# Designing a minibinder against a Bacillaceae DUF1798 protein

The binder covered a patch of helices and loops on its target, a DUF1798 family protein from Bacillaceae. Aromatic and aliphatic side chains formed the middle of this surface, with charged groups around the rim.

Target sequence: MHGNHRLKELTELMLHYSGFIMNRFEQAKGTGEKGDFFEEVKPFADEVRVRAGEWKAETLVWLEQNPQRNLHPKQIDATADNIEMVSIQAFFPETSRKRFMGHIQSIDYVLQSLLDLIKK

Starting 72-residue binder: MSAIEELLDIASEVLQRAWDNPEVARKLNSLMDRVSEGPTREDVEELIDLIAEFGLGDEARKVAEQILDELD

Predicted structure:
Amino acid sequence: MHGNHRLKELTELMLHYSGFIMNRFEQAKGTGEKGDFFEEVKPFADEVRVRAGEWKAETLVWLEQNPQRNLHPKQIDATADNIEMVSIQAFFPETSRKRFMGHIQSIDYVLQSLLDLIKK
Amino acid sequence: MSAIEELLDIASEVLQRAWDNPEVARKLNSLMDRVSEGPTREDVEELIDLIAEFGLGDEARKVAEQILDELD
């Protein structure tokens, strides 16, 4: 067993959230109806915040021990902040599609890059 | 994108910034609902003021300028 097992699981979880977030956003855009704040938005955003915080902490420790040329701590900070933001915005049909998609693409890039590095 | 939609887009970003304060987040969400269903001057101004507490007040007022003029 590698010492990276927890980080791999957290990174895969973040990718799962990103996929759910994208699908939920398309649902909100399609129906025009926002998510219920107490039944949907808050429970989900709270969960994402906790797990993104754990992912960020584990990733920053790993990067300190495994410096990468093309993956920097500031990208990790930004990814955690952005997945928290999009986890809320996904439930609001008024959210800008262009900005939302840009955040999702950036999040997925960082998460997949990290996953590839820790699988080696 | 309409001025109302732009204002609500800004509000959704502020909602993330306000997430650690449940009373503020609930108030912000309630104002967003009311503005979305039918803006009043009072609700739009209150929404802008709340957004301003998180540093986006100038942007919100610029977007809302036309909305407020039409509500007179």

All structures and effects described here came from a structural model and, though plausible, remain unverified by experiment. Each variant was made from and compared with the best design so far, called the parent sequence. Residues belong to the binder unless marked as the target's.

## Variant 1: p.Gln16Phe, p.Asn29Asp

Gln16, in helix 1, lay against target Glu84, Met85 and Ile88. Asn29, in helix 2, hydrogen-bonded to target Lys34 and touched target Phe37. The pair was predicted to be very helpful and was carried forward.

Phe16 kept those neighbours and added target Asp81, while Asp29 formed a salt bridge with the lysine. Greater nonpolar burial, charge pairing or both could explain the gain.

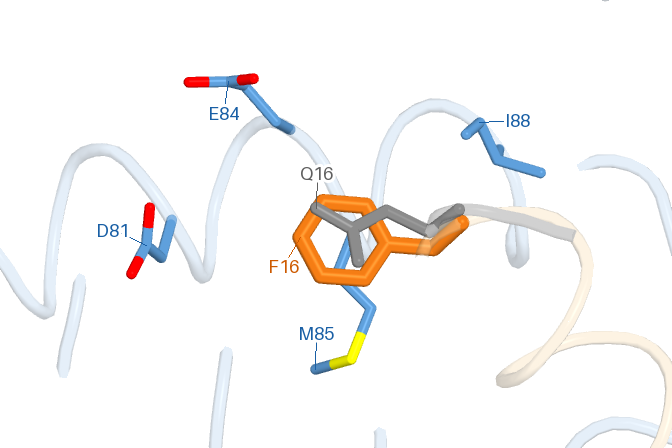
Mutation p.Gln16Phe, with the old side chain gray, the new one orange, and target Asp81, Glu84, Met85 and Ile88 blue. Each close-up shows one of several predicted models, with close polar atoms joined by dashes; only those that persist from model to model count as bonds in the text.

## Variant 2: p.Ser36Ala, p.Glu37Lys, p.Ile67Val

In helix 2, Ser36 grazed target Glu94; neither Glu37 nor Ile67 (helix 4) had a lasting target contact. Predicted to be helpful, this variant became the parent sequence.

Ala36 still only grazed the glutamate, and Asp33 went from salt-bridging target Lys34 to simply touching it. The contacts did not explain the improvement.

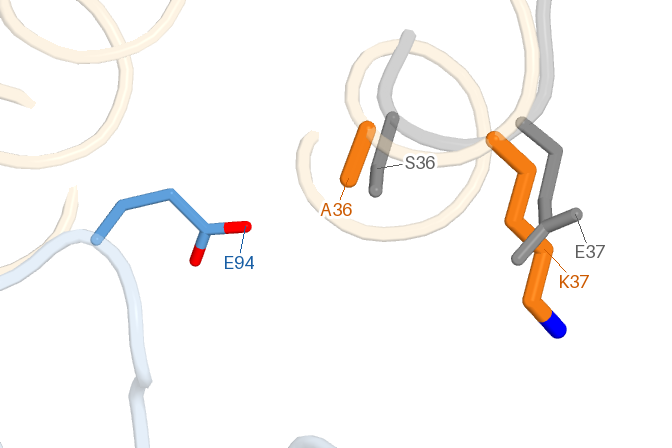
Mutations p.Ser36Ala and p.Glu37Lys with target Glu94.

## Variant 3: p.Glu13Tyr, p.Trp19Val, p.Asp29Phe

In helix 1, Glu13 touched target Met85, while Trp19 nestled among target Phe37, Val41, Lys42, Ala45, Arg49 and Ile88 and hydrogen-bonded to target Asp46. Asp29 paired with target Lys34. The set was predicted to be very harmful.

No reliable binding mode emerged. Valine probably could not fill the tryptophan's space, and phenylalanine cannot form a salt bridge.

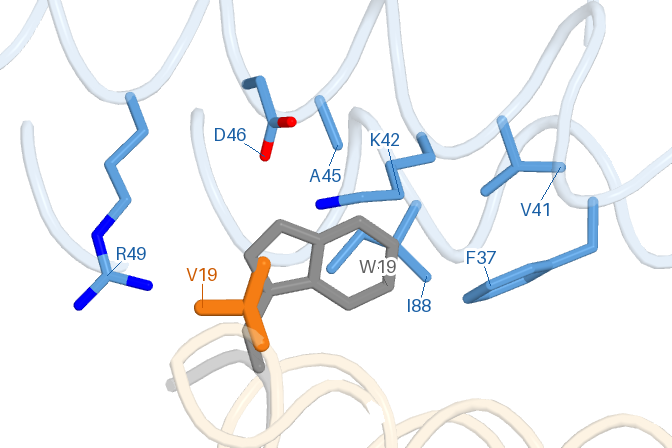
Mutation p.Trp19Val, overlaid on the parent's pose, among target Phe37, Val41, Lys42, Asp46 and Ile88.

## Variant 4: p.Ser12Ile, p.Lys27Arg

Ser12 (helix 1) hydrogen-bonded to target Gln89, while Lys27 (helix 2) lay outside the interface. The model judged the pair very harmful.

Ile12 touched target Gln89, Phe92 and Glu94 but lost the hydrogen bond, suggesting that extra bulk was a poor exchange for a hydroxyl.

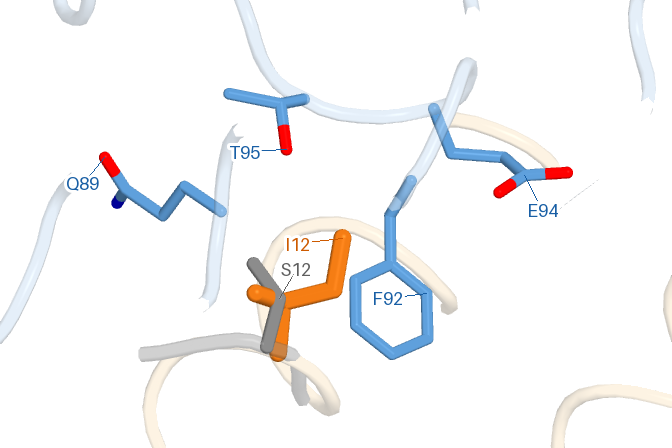
Mutation p.Ser12Ile beside target Gln89, Phe92, Glu94 and Thr95.

## Variant 5: p.Ser12Ile, p.Pro22Asp

Ser12, the partner of target Gln89, now changed alongside Pro22, a helix 2 residue without persistent target contacts. This too was predicted to be very harmful.

Asp22 gained a salt bridge to target Lys42, which apparently could not offset the missing serine hydrogen bond.

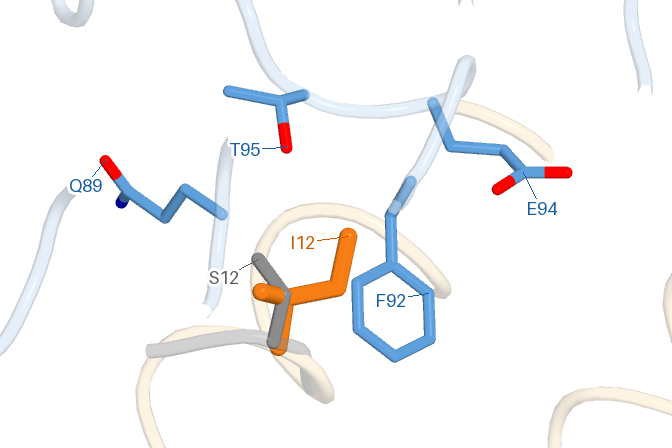
Mutation p.Ser12Ile facing target Gln89, Phe92, Glu94 and Thr95.

## Variant 6: p.Leu8Ile, p.Pro22Asp

Leu8 (helix 1) rested on target Glu94, and Pro22 had no regular partner. The pair was predicted to be harmless but no improvement, so it was not kept.

Ile8 preserved its contact and Asp22 again bridged to target Lys42. That tolerance pointed to Ile12 as the likely problem in variant 5.

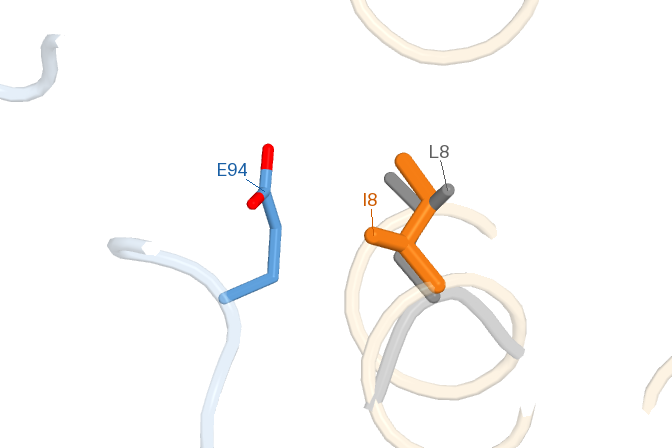
Mutation p.Leu8Ile against target Glu94.

## Variant 7: p.Asp9His, p.Arg26Tyr, p.Asp33Trp

Asp9 (helix 1) touched target Thr95 and Ser96, hydrogen-bonded to the latter's backbone and salt-bridged target Arg99. In helix 2, Arg26 met target Phe38 and Asp33 met target Lys34. The predicted effect was very harmful.

Tyr26 and Trp33 broadened their contacts, but His9 merely leaned on target Arg99. Losing the aspartate's polar bonds plausibly outweighed the added packing.

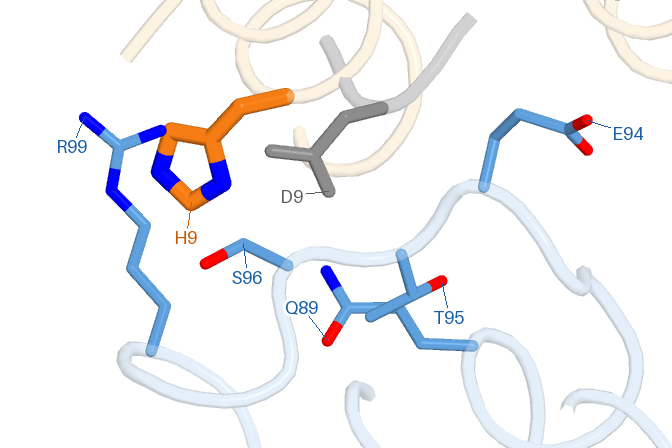
Mutation p.Asp9His near target Thr95, Ser96 and Arg99.

## Variant 8: p.Asp9Lys, p.Glu13Asp, p.Leu15Gln

Asp9 paired with target Arg99, Glu13 touched target Met85, and Leu15 (helix 1) covered target Ile88 and Phe92. Changing all three was predicted to be very harmful.

The binder could not be placed confidently. Lys9 may have repelled the arginine, while Gln15 offered a polar group to a greasy patch.

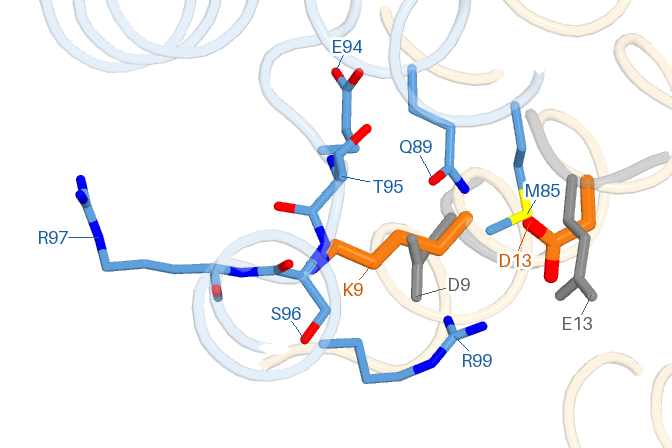
Mutations p.Asp9Lys and p.Glu13Asp, overlaid on the parent's pose, near target Met85, Ser96 and Arg99.

## Variant 9: p.Trp19Thr, p.Ala25Glu, p.Asp33Glu

Trp19 filled its broad site, Ala25 (helix 2) brushed target Phe37, and Asp33 touched target Lys34. The combination was predicted to be very harmful.

Thr19 reached only target Arg49 and Glu84. Glu33 kept its contact and Glu25 salt-bridged target Lys42, but neither seemed to compensate for the lost ring.

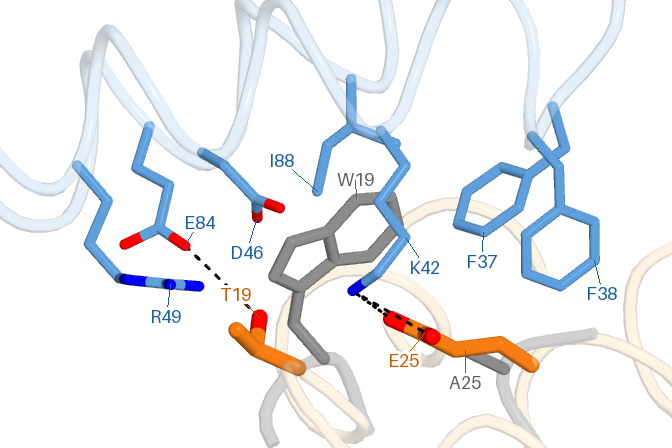
Mutations p.Trp19Thr and p.Ala25Glu with target Phe37, Lys42, Arg49 and Glu84.

## Variant 10: p.Met1Lys, p.Phe16Met, p.Trp19Asn

The N-terminal Met1 touched target Ser96, while Phe16 and Trp19 both met target Ile88 and its surroundings. The model rated the replacements very harmful.

It found no dependable pose, probably because both aromatic anchors were gone.

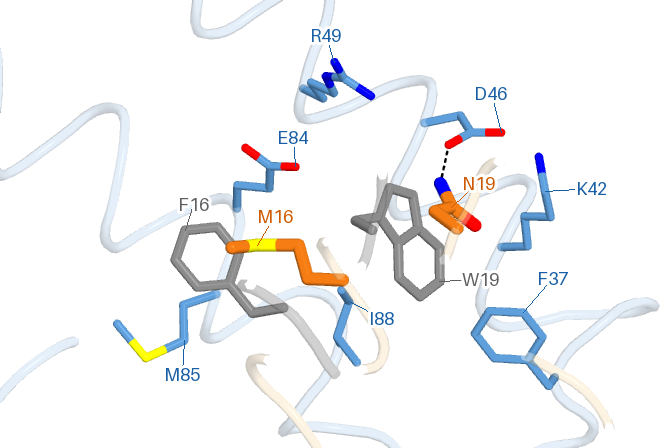
Mutations p.Trp19Asn and p.Phe16Met with target Phe37, Asp46, Met85 and Ile88.

## Variant 11: p.Phe16Gln, p.Lys27Arg, p.Val63Ile

Phe16 lay across target Asp81, Glu84, Met85 and Ile88; Lys27 and Val63 (helix 4) were off the interface. This variant was predicted to be very harmful.

Gln16 hydrogen-bonded to target Asp81, apparently a poor substitute for aromatic packing. Because the other mutations were conservative, this supported a role for Phe16 in variant 1 without proving it.

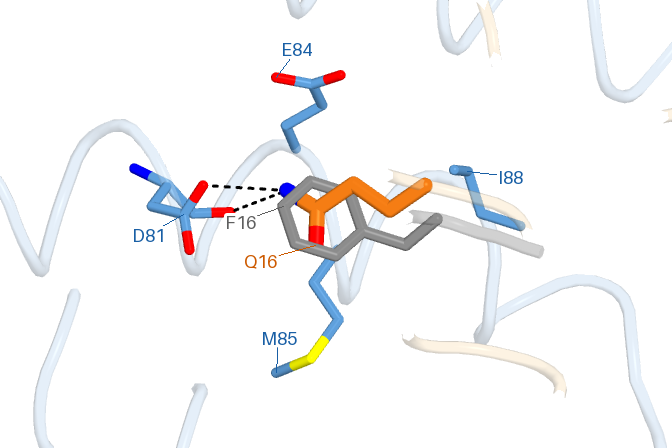
Mutation p.Phe16Gln against target Asp81, Glu84, Met85 and Ile88.

## Variant 12: p.Glu5Lys, p.Glu13Arg, p.Ala25Leu

Glu5 (helix 1) skimmed target Glu94, Glu13 touched target Met85, and Ala25 brushed target Phe37. Together the mutations were predicted to be harmful.

Leu25 settled against the phenylalanine, but Arg13 came close to target Arg99, and Trp19 lost touch with target Val41. Charge repulsion may have contributed.

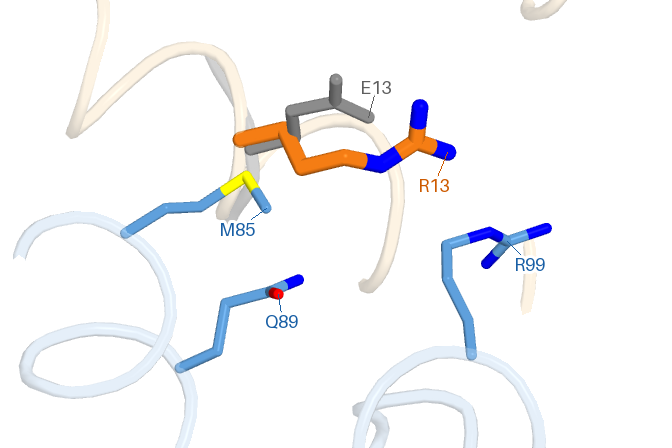
Mutation p.Glu13Arg near target Met85, Gln89 and Arg99.

## Variant 13: p.Met1Glu, p.Asp29Glu

Met1 rested on target Ser96, and Asp29 engaged target Lys34 and Phe37. A very harmful effect was predicted.

Glu1 made only glancing contacts, while Glu29 kept the salt bridge and added target Phe92. These small shifts did not readily explain so large a loss.

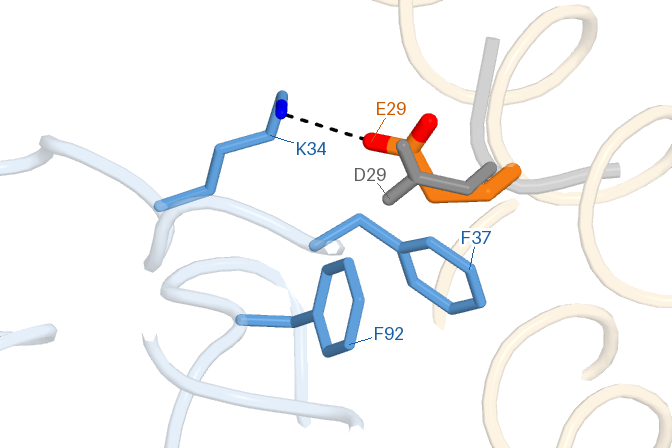
Mutation p.Asp29Glu with target Lys34, Phe37 and Phe92.

## Variant 14: p.Asp9Thr, p.Ser12Gly, p.Asp20Glu

Asp9 and Ser12 bonded to target Arg99 and Gln89 respectively. Asp20, in the loop after helix 1, salt-bridged target Arg49. The trio was predicted to be very harmful.

Glu20 kept its bridge. Thr9 still bonded to the target Ser96 backbone but lacked a charge, and Gly12 lacked the hydroxyl; either loss could have mattered.

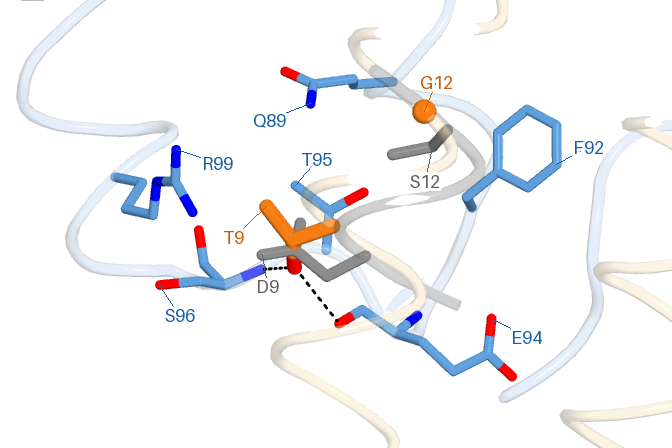
Mutations p.Asp9Thr and p.Ser12Gly near target Gln89, Ser96 and Arg99.

## Variant 15: p.Leu8Lys, p.Ser12His, p.Asp20Ala

Leu8, Ser12 and Asp20 contacted target Glu94, Gln89 and Arg49 respectively. Replacing them was predicted to be very harmful.

The binder's placement became uncertain. Histidine may have crowded the serine's site, and alanine could not pair with arginine.

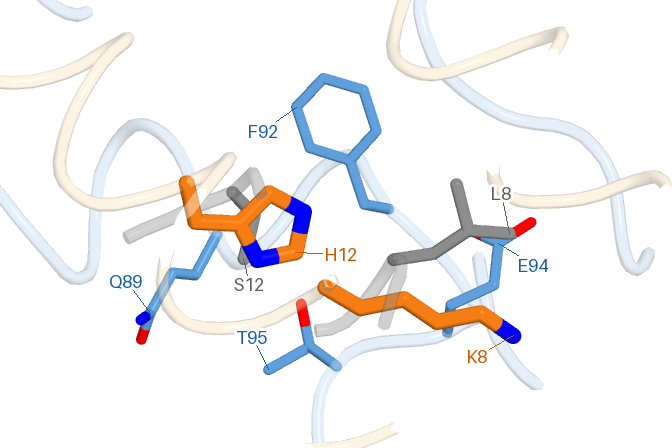
Mutations p.Ser12His and p.Leu8Lys with target Gln89, Phe92 and Glu94.

## Variant 16: p.Glu13Gln, p.Asp29Ser, p.Met32Leu

Glu13 met target Met85, Asp29 paired with target Lys34, and Met32 (helix 2) lay on target Phe92. In the model, these changes were very harmful.

No convincing complex formed, perhaps reflecting the missing charge at position 29 or leucine's different shape.

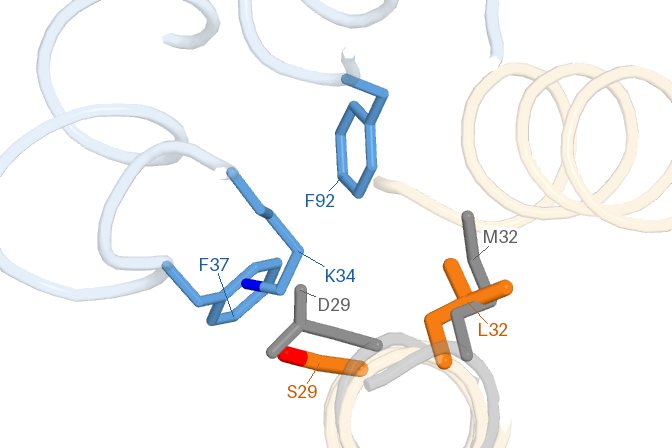
Mutations p.Asp29Ser and p.Met32Leu, overlaid on the parent's pose, with target Lys34, Phe37 and Phe92.

## Variant 17: p.Ala11Gly, p.Ser12Ile

Ala11 (helix 1) had no stable target contact, whereas Ser12 bonded to target Gln89. The pair was predicted to be harmful.

Ile12 again traded the hydrogen bond for packing, the likely liability. Why the penalty was milder than in variants 4 and 5 was unclear.

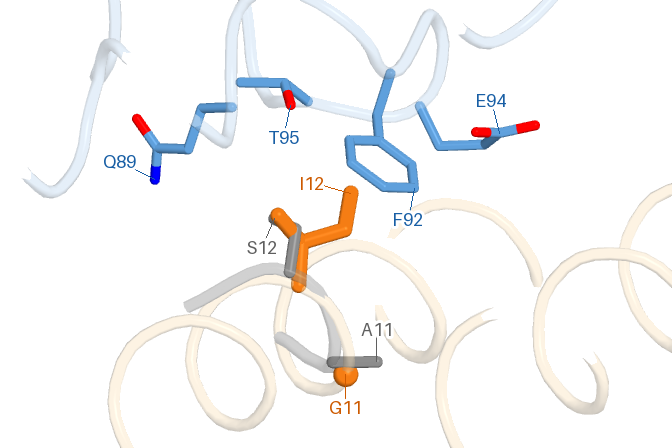
Mutations p.Ser12Ile and p.Ala11Gly near target Gln89, Phe92 and Glu94.

## Variant 18: p.Asp9Thr, p.Leu15Val, p.Asp29Gln

Asp9 and Asp29 salt-bridged target Arg99 and Lys34 respectively, and Leu15 covered target Ile88 and Phe92. The result was predicted to be very harmful.

Val15 kept its neighbours, and Thr9 and Gln29 hydrogen-bonded to the target backbone. Both salt bridges were gone, suggesting that neutral polar groups were not enough.

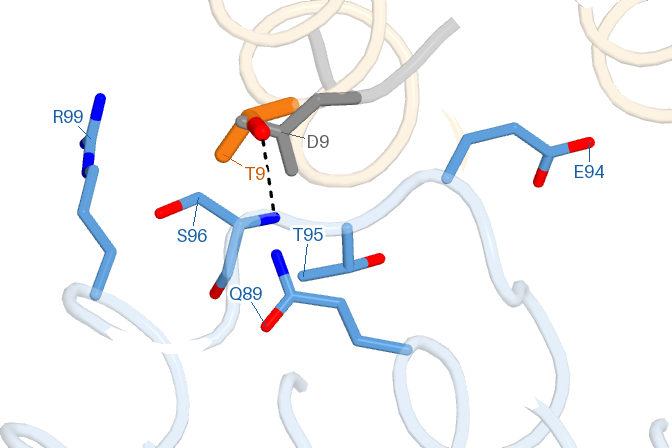
Mutation p.Asp9Thr beside target Thr95, Ser96 and Arg99.

## Variant 19: p.Glu5Asn, p.Phe16Ile, p.Met32Leu

Glu5 grazed target Glu94, Phe16 covered the helix around target Met85, and Met32 touched target Phe92. These mutations were predicted to be very harmful.

No trustworthy pose resulted. Branched isoleucine may have fitted poorly where the flat ring had lain, though its effect was not isolated.

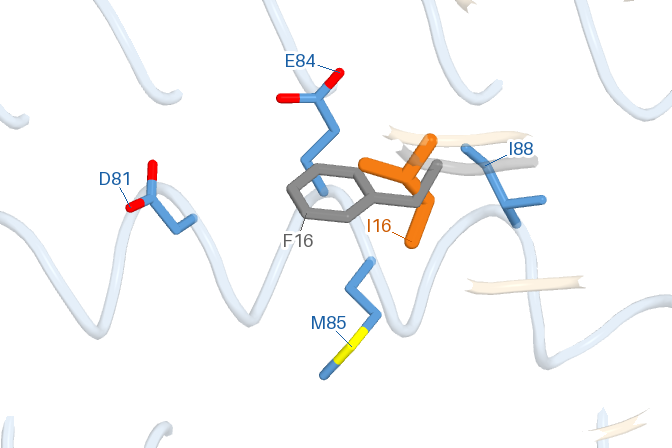
Mutation p.Phe16Ile with target Asp81, Glu84, Met85 and Ile88.

## What the predictions favored

The best design was variant 2, carrying p.Gln16Phe, p.Asn29Asp, p.Ser36Ala, p.Glu37Lys and p.Ile67Val. It was predicted to be far better than the start, with a confidently modelled interface.

Final sequence: MSAIEELLDIASEVLFRAWDNPEVARKLDSLMDRVAKGPTREDVEELIDLIAEFGLGDEARKVAEQVLDELD

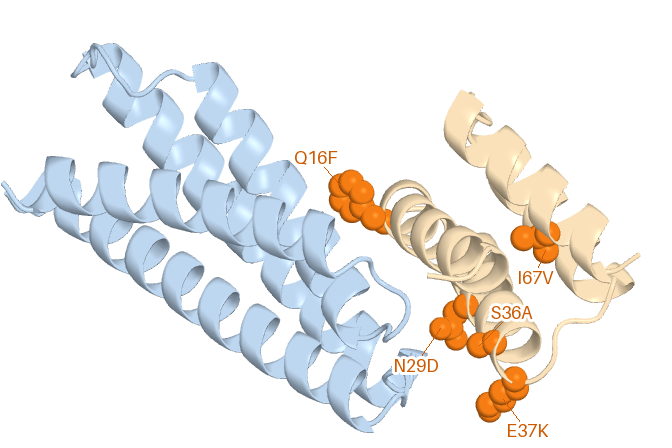
The final complex, with the target pale blue, the binder pale orange and side chains that differ from the start as orange spheres.

Helix 1 carried most of the interface. The predictions favored a hydrophobic centre, with Trp19 between target Phe37 and Ile88, Phe16 over target Met85, and Leu15 and Met32 against target Phe92. Around it, they favored a small hydrogen-bonding Ser12 facing target Gln89, and aspartates at 9, 20 and 29 opposite target Arg99, Arg49 and Lys34. Isoleucine at 8 and aspartate at 22 were tolerated together.

Since mutations always came in groups, these preferences were inferences. The predictions argued against removing the rings at 16 and 19, adding bulk at 12, neutralizing 9 or 29, or placing positive charge near target Arg99. Extra contacts at the rim did not make up for such changes.